The starting design was a nanobody (VHH) that sat against a largely helical surface of its target, an ATP-cone domain-containing protein from Candidatus Woesebacteria. Nothing was measured at the bench: all structures and effects on binding were computed predictions. Residues are numbered sequentially along each chain, not by an antibody scheme.

Target sequence: MSGVLQIQKKDGSSQDYDRRKLLTSLIRAQATPEQAMRVATDIETWLVSQNIQVVKSDDIKARIMEDLNKINPDAAHAYEVYKKAVAEAQK

Starting nanobody: QVQLVESGGGLVQPGGSLRLSCVDSRSISSLVIMNWYRQAPGKERELVAALDFEGGTAYADSVKGRFTISRDNAKNTVYLQMRDLKPEDTAVYYCNLFDLDRERESPWGQGTQVTVSS

Computed backbone of the complex, before any changes:
Amino acid sequence: MSGVLQIQKKDGSSQDYDRRKLLTSLIRAQATPEQAMRVATDIETWLVSQNIQVVKSDDIKARIMEDLNKINPDAAHAYEVYKKAVAEAQK
Amino acid sequence: QVQLVESGGGLVQPGGSLRLSCVDSRSISSLVIMNWYRQAPGKERELVAALDFEGGTAYADSVKGRFTISRDNAKNTVYLQMRDLKPEDTAVYYCNLFDLDRERESPWGQGTQVTVSS
Repeated sequence: MSGVLQIQKKDGSSQDYDRRKLLTSLIRAQATPEQAMRVATDIETWLVSQNIQVVKSDDIKARIMEDLNKINPDAAHAYEVYKKAVAEAQK
Repeated sequence: QVQLVESGGGLVQPGGSLRLSCVDSRSISSLVIMNWYRQAPGKERELVAALDFEGGTAYADSVKGRFTISRDNAKNTVYLQMRDLKPEDTAVYYCNLFDLDRERESPWGQGTQVTVSS
């Protein structure tokens, strides 16, 4: 598929979904590389099942948190804390 | 295949400092995450610090404020600066990288022993 799925943020801006950025965020949250790859694959499978070209940022984040929490709850917490800190800094 | 070599370990008193080095035998692409792990006897290997390609860092709670990961791209070297060392930091320290394009970890090297004893 040559088209790139878009993530729409609350302010109306968008960015491309990027597996490498997701993997980086998960490993920064201290998921193992294997866990990060599994979550990224599960997220991509979920996105395909939604049959959409644009996903809301909150929806993809919630699904990432759900999948990560099943295998590494500490990483899920760290991921959430990091995302909140980034959102606060952007104010 | 990337081969990373750790050095800089040793015996140090509590409160002391060490700087570990991790040298890459070839020039690494910019799309990697560099990691330091440690493994104490009878324990599983644990992540200590990570440095991503954008300069973002993460640290284990037990070392925050005491350890700093950095890199020198001109020397193909990643550092772990350890300060205020404690007996609990005694372990073999390993570096590795995760290649974001290939989605593969580098092989584990021999590591470098850090021993903190009074």

In the binder's CDR1, I33 rested on target T24 and I27. In CDR2, D52 touched target T24 and formed a salt bridge with R28, which binder A58 also contacted. Target Q30 met binder Y59 through a backbone hydrogen bond and lay against framework L47. In CDR3, F98 covered target I27, P33 and M37, L100 lay on target R20 and L23, and E105 touched target P33. Binder D101 and E103 formed salt bridges with target R20 and R19, respectively. This design was the first baseline, and only a superior variant could replace it.

The first variant carried G56D, at a CDR2 glycine that only grazed target R28. It was level with the baseline by the score. The aspartate brushed target R28 and Y82 without forming a salt bridge, suggesting that merely placing a negative charge near the arginine added little.

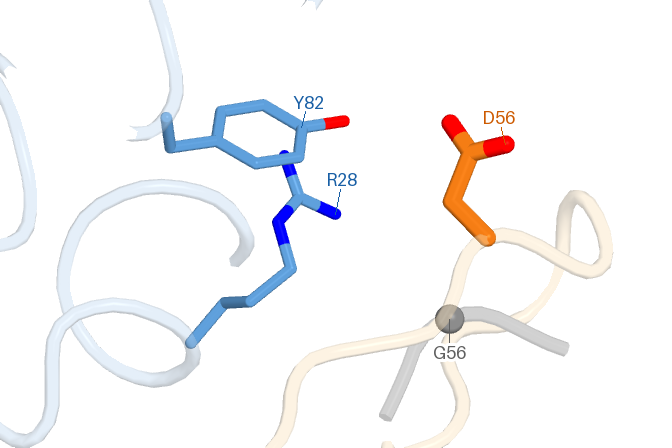
G56D beside target R28 and Y82, with the old side chain gray, the new one orange and target residues blue. Each close-up shows one of several predicted models, with close polar atoms joined by dashes; only those that persist from model to model count as bonds in the text.

D52L and G56S together replaced the aspartate that contacted target T24 and R28 and the glycine near R28. The score rated this variant far inferior. It could not be placed reliably on the target, plausibly because leucine cannot form the salt bridge, although the serine may have contributed.

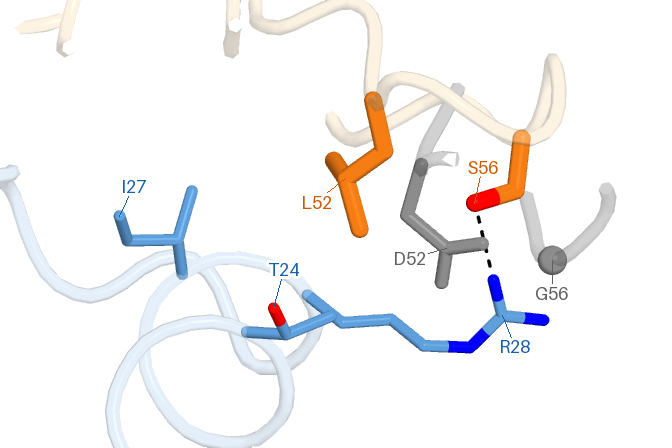
D52L and G56S with target T24, I27 and R28.

Y59H altered the residue with a backbone hydrogen bond to target Q30, while F98L replaced the ring covering target I27, P33 and M37. The pair was inferior, and its position on the target was uncertain. Leucine may have filled that hydrophobic patch less completely, but neither substitution was tested alone.

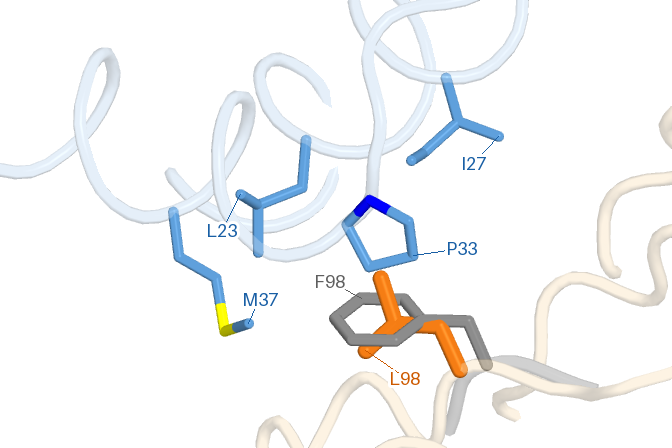
F98L with target L23, I27, P33 and M37.

In CDR3, D101E lengthened the acid paired with target R20, and E105R reversed the charge resting on target P33. By the score, the variant was inferior. No dependable binding arrangement emerged; altered salt-bridge geometry or added positive charge near an arginine-rich surface could have been responsible.

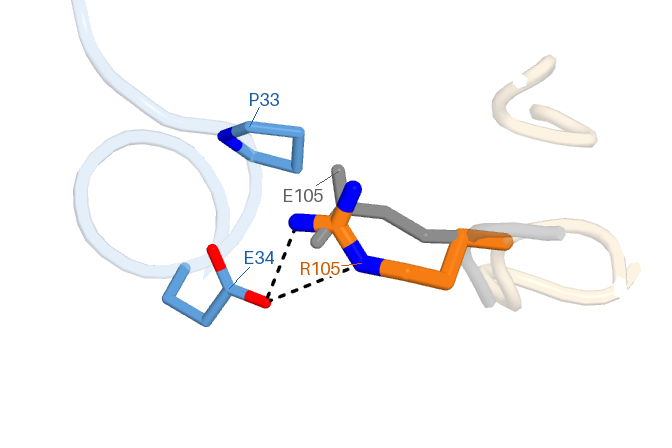
E105R beside target P33 and E34.

V32D changed a CDR1 residue with no stable target contact, and G56Y replaced the glycine beside target R28. This variant was superior by the score and became the baseline. Binder Y56 lay against target R28 and Y82, while D32 still made no lasting contact. Binder E54 gained a salt bridge to target R28 and binder A60 a backbone hydrogen bond to target Q30, although I33 and D52 lost their contacts with target T24. The tyrosine seemed the likelier contributor, since aromatic rings pack well against arginine, but its effect was not isolated.

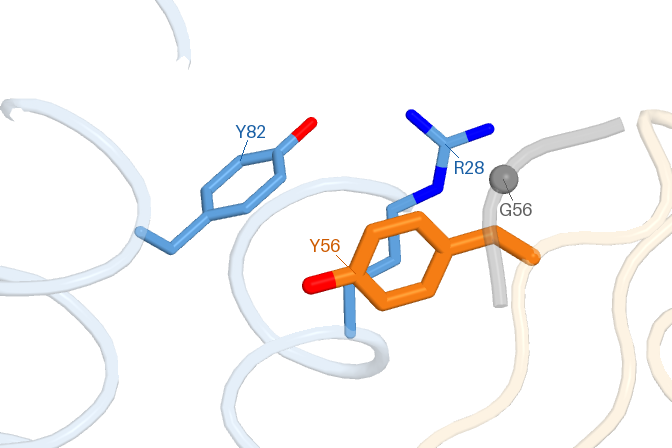
G56Y with target R28 and Y82.

On this background, D52G removed an acid paired with target R28, and L100V shortened the leucine lying on target R20 and L23. The result was far inferior. The modelled complex was unreliable, perhaps because a charge pair and hydrophobic coverage were given up at once.

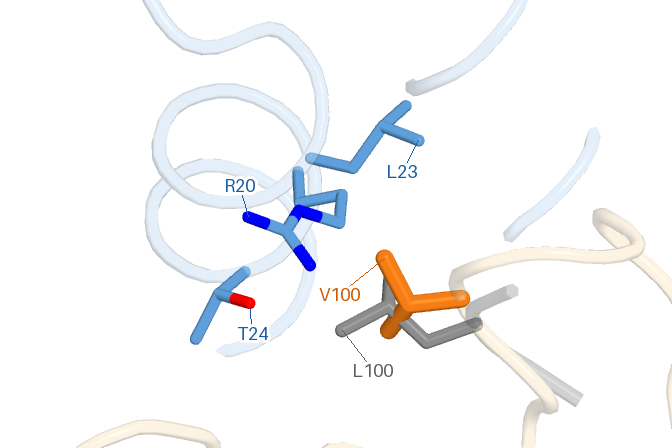
L100V with target R20, L23 and T24.

The single substitution E103W replaced a glutamate that formed a salt bridge with target R19 and lay against R19, L23 and M37. It proved far inferior by the score. With no trustworthy placement to inspect, the likely explanation was loss of the charge pair, possibly compounded by the bulky ring.

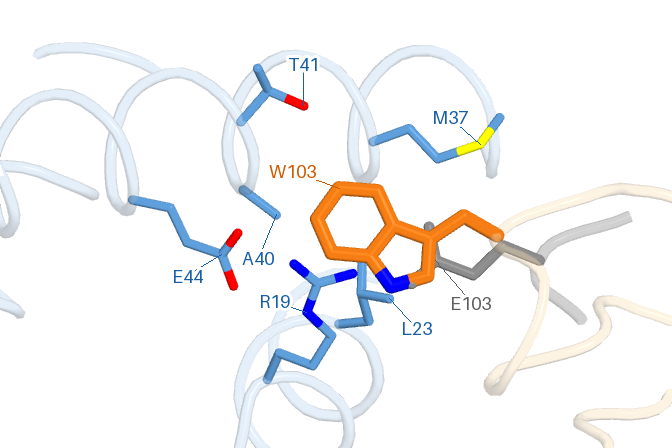
E103W among target residues including R19, L23 and M37.

E54H and A58L changed two binder residues that met target R28, through a salt bridge and through packing, respectively. This combination was far inferior and had no well-defined position. Histidine would probably not preserve the charge pair, and leucine may have crowded the space that alanine occupied.

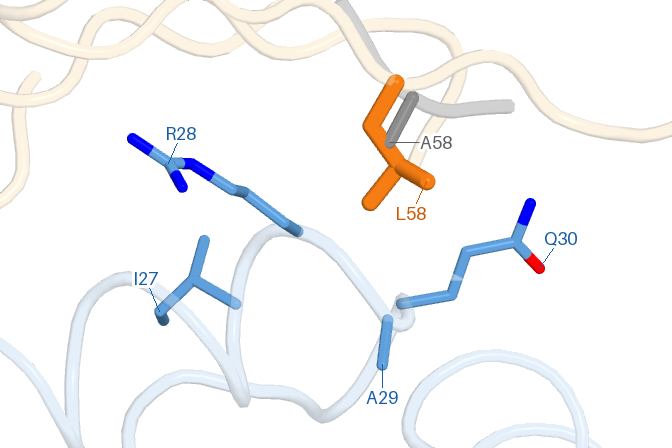
A58L with target I27, R28, A29 and Q30.

Y56I exchanged the ring on target R28 and Y82 for a branched aliphatic side chain, while A58Q enlarged the alanine against R28. The score placed the variant as far inferior. Its contacts could not be assigned, but lost aromatic packing and excess bulk at binder position 58 were both plausible causes.

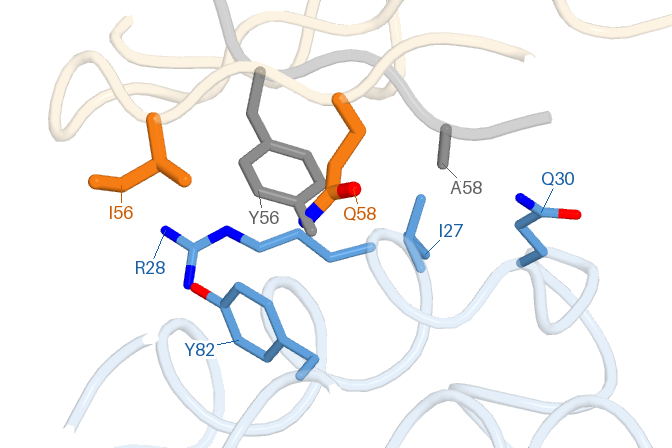
A58Q and Y56I with target I27, R28, Q30 and Y82.

L31D altered a CDR1 leucine that skimmed target R20, and E103Y replaced the glutamate contacting target R19, L23 and M37. The variant was far inferior to the baseline. Binder D31 still only skimmed R20, while Y103 touched R19 and L23 without the salt bridge or the M37 contact. Binder F98 gained contact with target L23, but A60 lost its bond to target Q30 and L100 its packing against target R20. Together with E103W, this suggested that position 103 needed its acid more than added bulk.

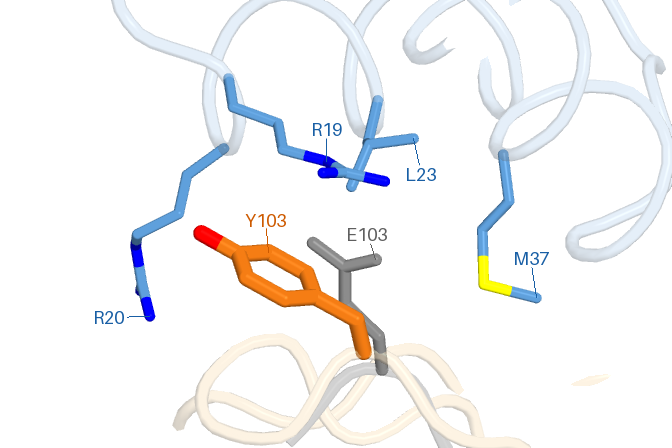
E103Y with target R19, R20, L23 and M37.

Y56W enlarged the ring on target R28 and Y82, and F98Y added a hydroxyl to the ring on target I27, P33 and M37. Although both residues remained aromatic, the variant was far inferior by the score. No reliable complex was predicted. Tryptophan may have fitted poorly, or the hydroxyl may have been costly to bury in a nonpolar patch.

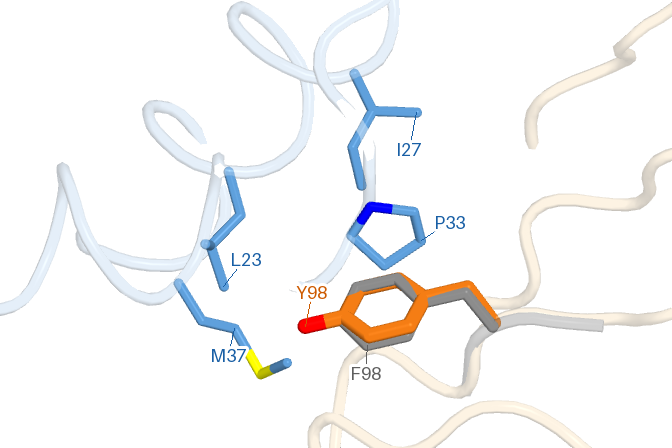
F98Y with target L23, I27, P33 and M37.

Y56K alone put a lysine in place of the tyrosine against target R28 and Y82. It was far inferior, leaving the binder's orientation unresolved. This showed that position 56 mattered in the predictions, probably because lysine both lacked the ring and brought positive charge close to an arginine.

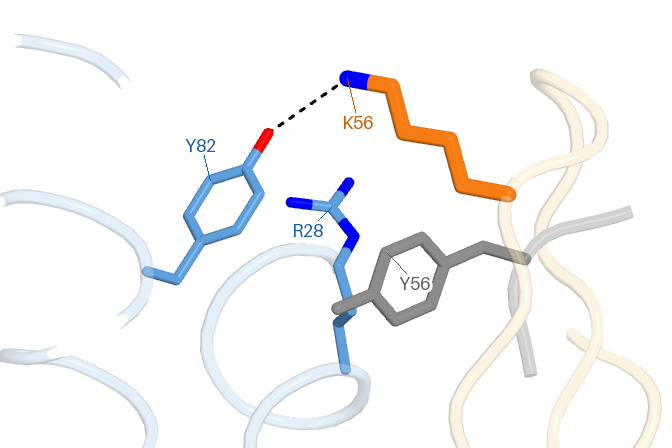
Y56K beside target R28 and Y82.

Y59T changed the residue with a backbone bond to target Q30, and E105L replaced the glutamate on target P33. The score was essentially unchanged, so the baseline stood. Binder T59 kept the bond and L105 touched target P33 and E34, while binder A60 lost its bond to Q30. Neither original side chain appeared essential, though opposing effects could have cancelled.

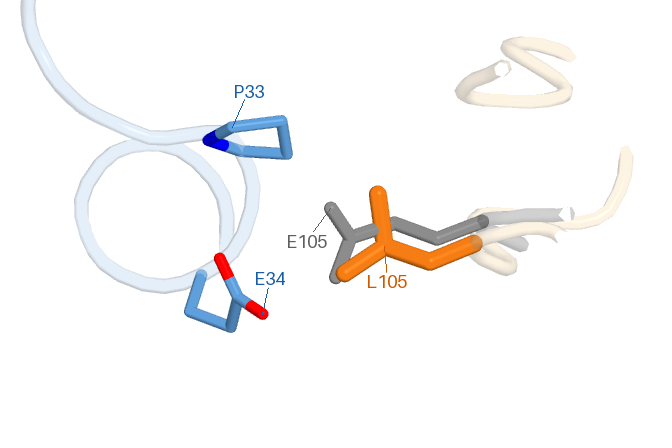
E105L beside target P33 and E34.

Y59F removed the hydroxyl from the tyrosine that had a backbone bond to target Q30, and R104T replaced a CDR3 arginine with no persistent target contact. By the score this pair was superior, and both substitutions were carried forward. Binder F59 only brushed Q30, and T104 made no stable contact, so the contacts did not explain the gain. Reduced positive charge near the target's arginines was one possibility.

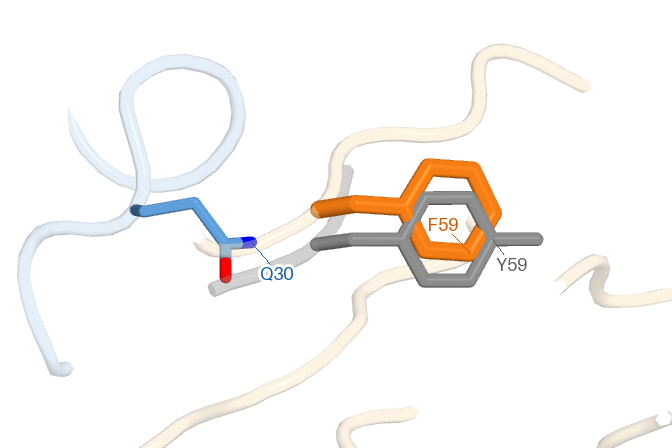
Y59F beside target Q30.

N35Y enlarged a CDR1 residue that lightly touched target I27 and P33, while D52V replaced the aspartate paired with target R28. The variant was far inferior and could not be positioned with confidence. That matched the other variants lacking D52, although each carried a second substitution, and here the tyrosine may have caused crowding.

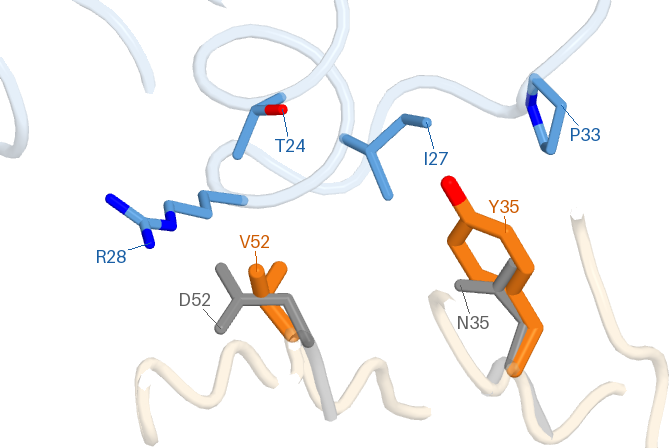
N35Y and D52V, laid onto the earlier design's pose, with target T24, I27, R28 and P33.

A58S added a hydroxyl to an alanine that by then lay against target R28 and Q30 and had a backbone hydrogen bond to Q30. It was superior by the score and became the baseline. The serine kept those contacts and added hydrogen bonds to the backbone of R28 and to Q30. A small polar side chain apparently reached these partners without crowding them.

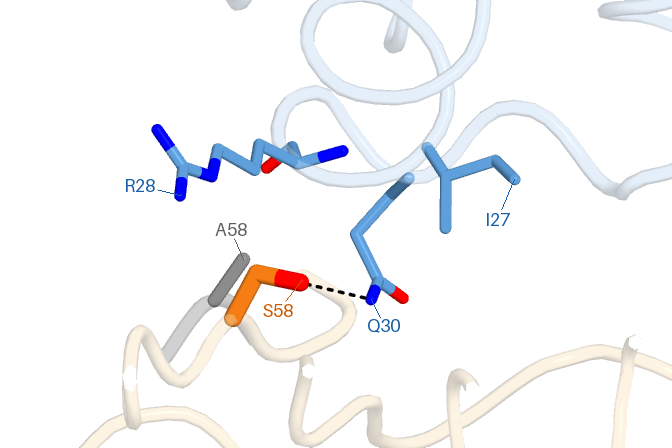
A58S with target I27, R28 and Q30.

M34L changed a CDR1 methionine that had no consistent contact with the target. The variant was comparable to the baseline and was not retained. Leucine likewise stayed off the target, as might be expected of a conservative exchange outside the interface.

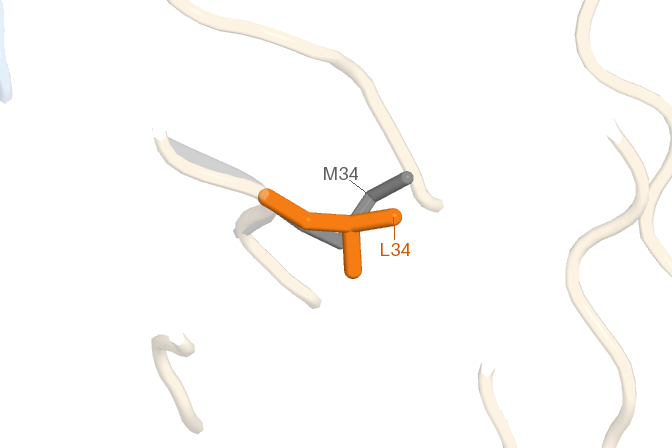
M34L, with no target residue close enough to be drawn.

F53L replaced a CDR2 ring resting on target T24, and S58N enlarged the serine bonded to target R28 and Q30. The score marked this variant as inferior. Binder L53 lost steady contact. N58 still lay against R28 and Q30 but traded its hydrogen bonds with them for bonding to the backbone of target I27, and binder A60 lost its bond to Q30. Either the lost packing or the rearranged bonds could have accounted for the decline.

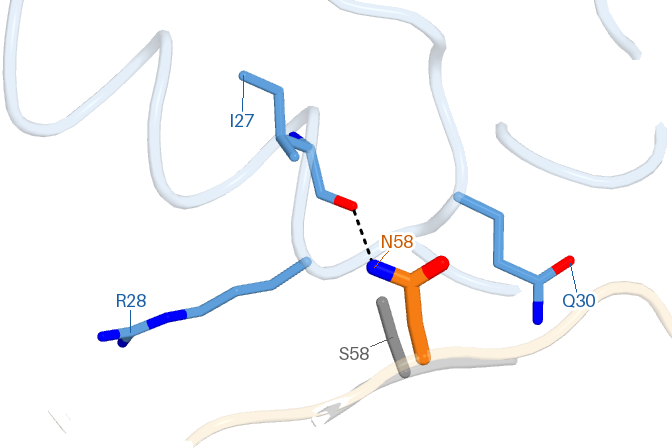
S58N with target I27, R28 and Q30.

L31I changed a leucine that now had no stable target contact, and E105Q neutralized the glutamate on target P33. The variant was on a par with the baseline, which was kept. Binder I31 remained uninvolved and Q105 stayed on P33, while S58 lost its packing against target Q30. The P33 contact apparently did not require a negative charge.

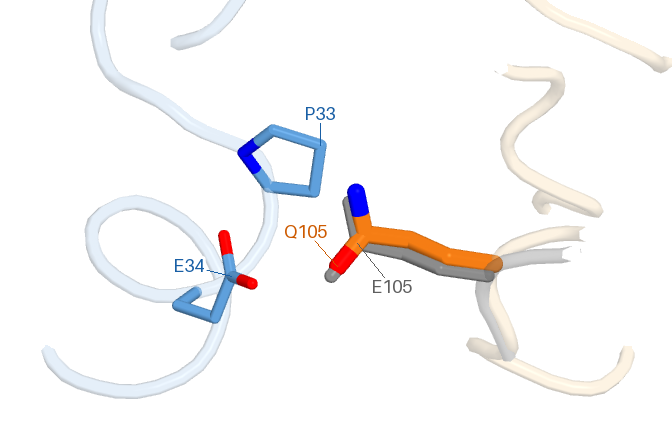
E105Q beside target P33 and E34.

The best design overall combined V32D, G56Y, A58S, Y59F and R104T. It was far superior to the starting design by the score, and its interface was predicted with moderate confidence.

Final nanobody: QVQLVESGGGLVQPGGSLRLSCVDSRSISSLDIMNWYRQAPGKERELVAALDFEGYTSFADSVKGRFTISRDNAKNTVYLQMRDLKPEDTAVYYCNLFDLDRETESPWGQGTQVTVSS

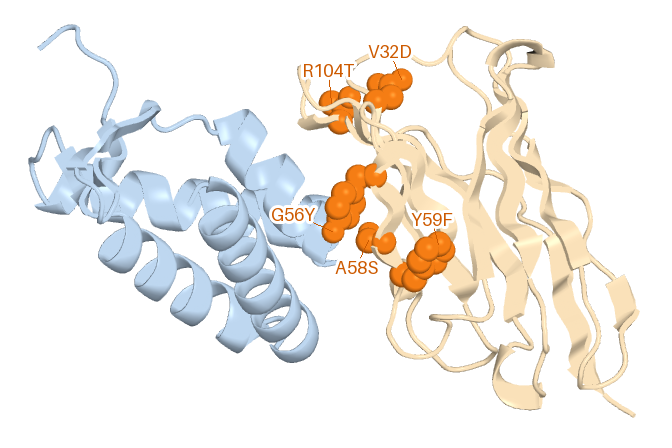
The whole final complex, with the target pale blue, the binder pale orange and side chains that differ from the start as orange spheres.

The predictions favored a binder that surrounded target R28 and Q30 with CDR2. This meant acids at binder positions 52 and 54 to pair with R28, a tyrosine at 56 against target R28 and Y82, and a small hydrogen-bonding serine at 58. Binder F53 covered target T24, and framework L47 and A60 supported the Q30 contact. In CDR3, they favored phenylalanine at 98 and leucine at 100 over the hydrophobic patch of target L23, I27, P33 and M37, with glutamate at 103 paired to target R19. Binder positions 34, 59 and 105 were more permissive, and the initial salt bridge from D101 to target R20 was not among the final contacts.

The clearest things to avoid, each shown by a single substitution, were lysine at binder position 56 and tryptophan at 103. Paired substitutions argued less directly against removing the acids at 52, 54 or 103, placing anything larger than serine at 58, or reshaping the hydrophobic side chains at 53, 98 and 100.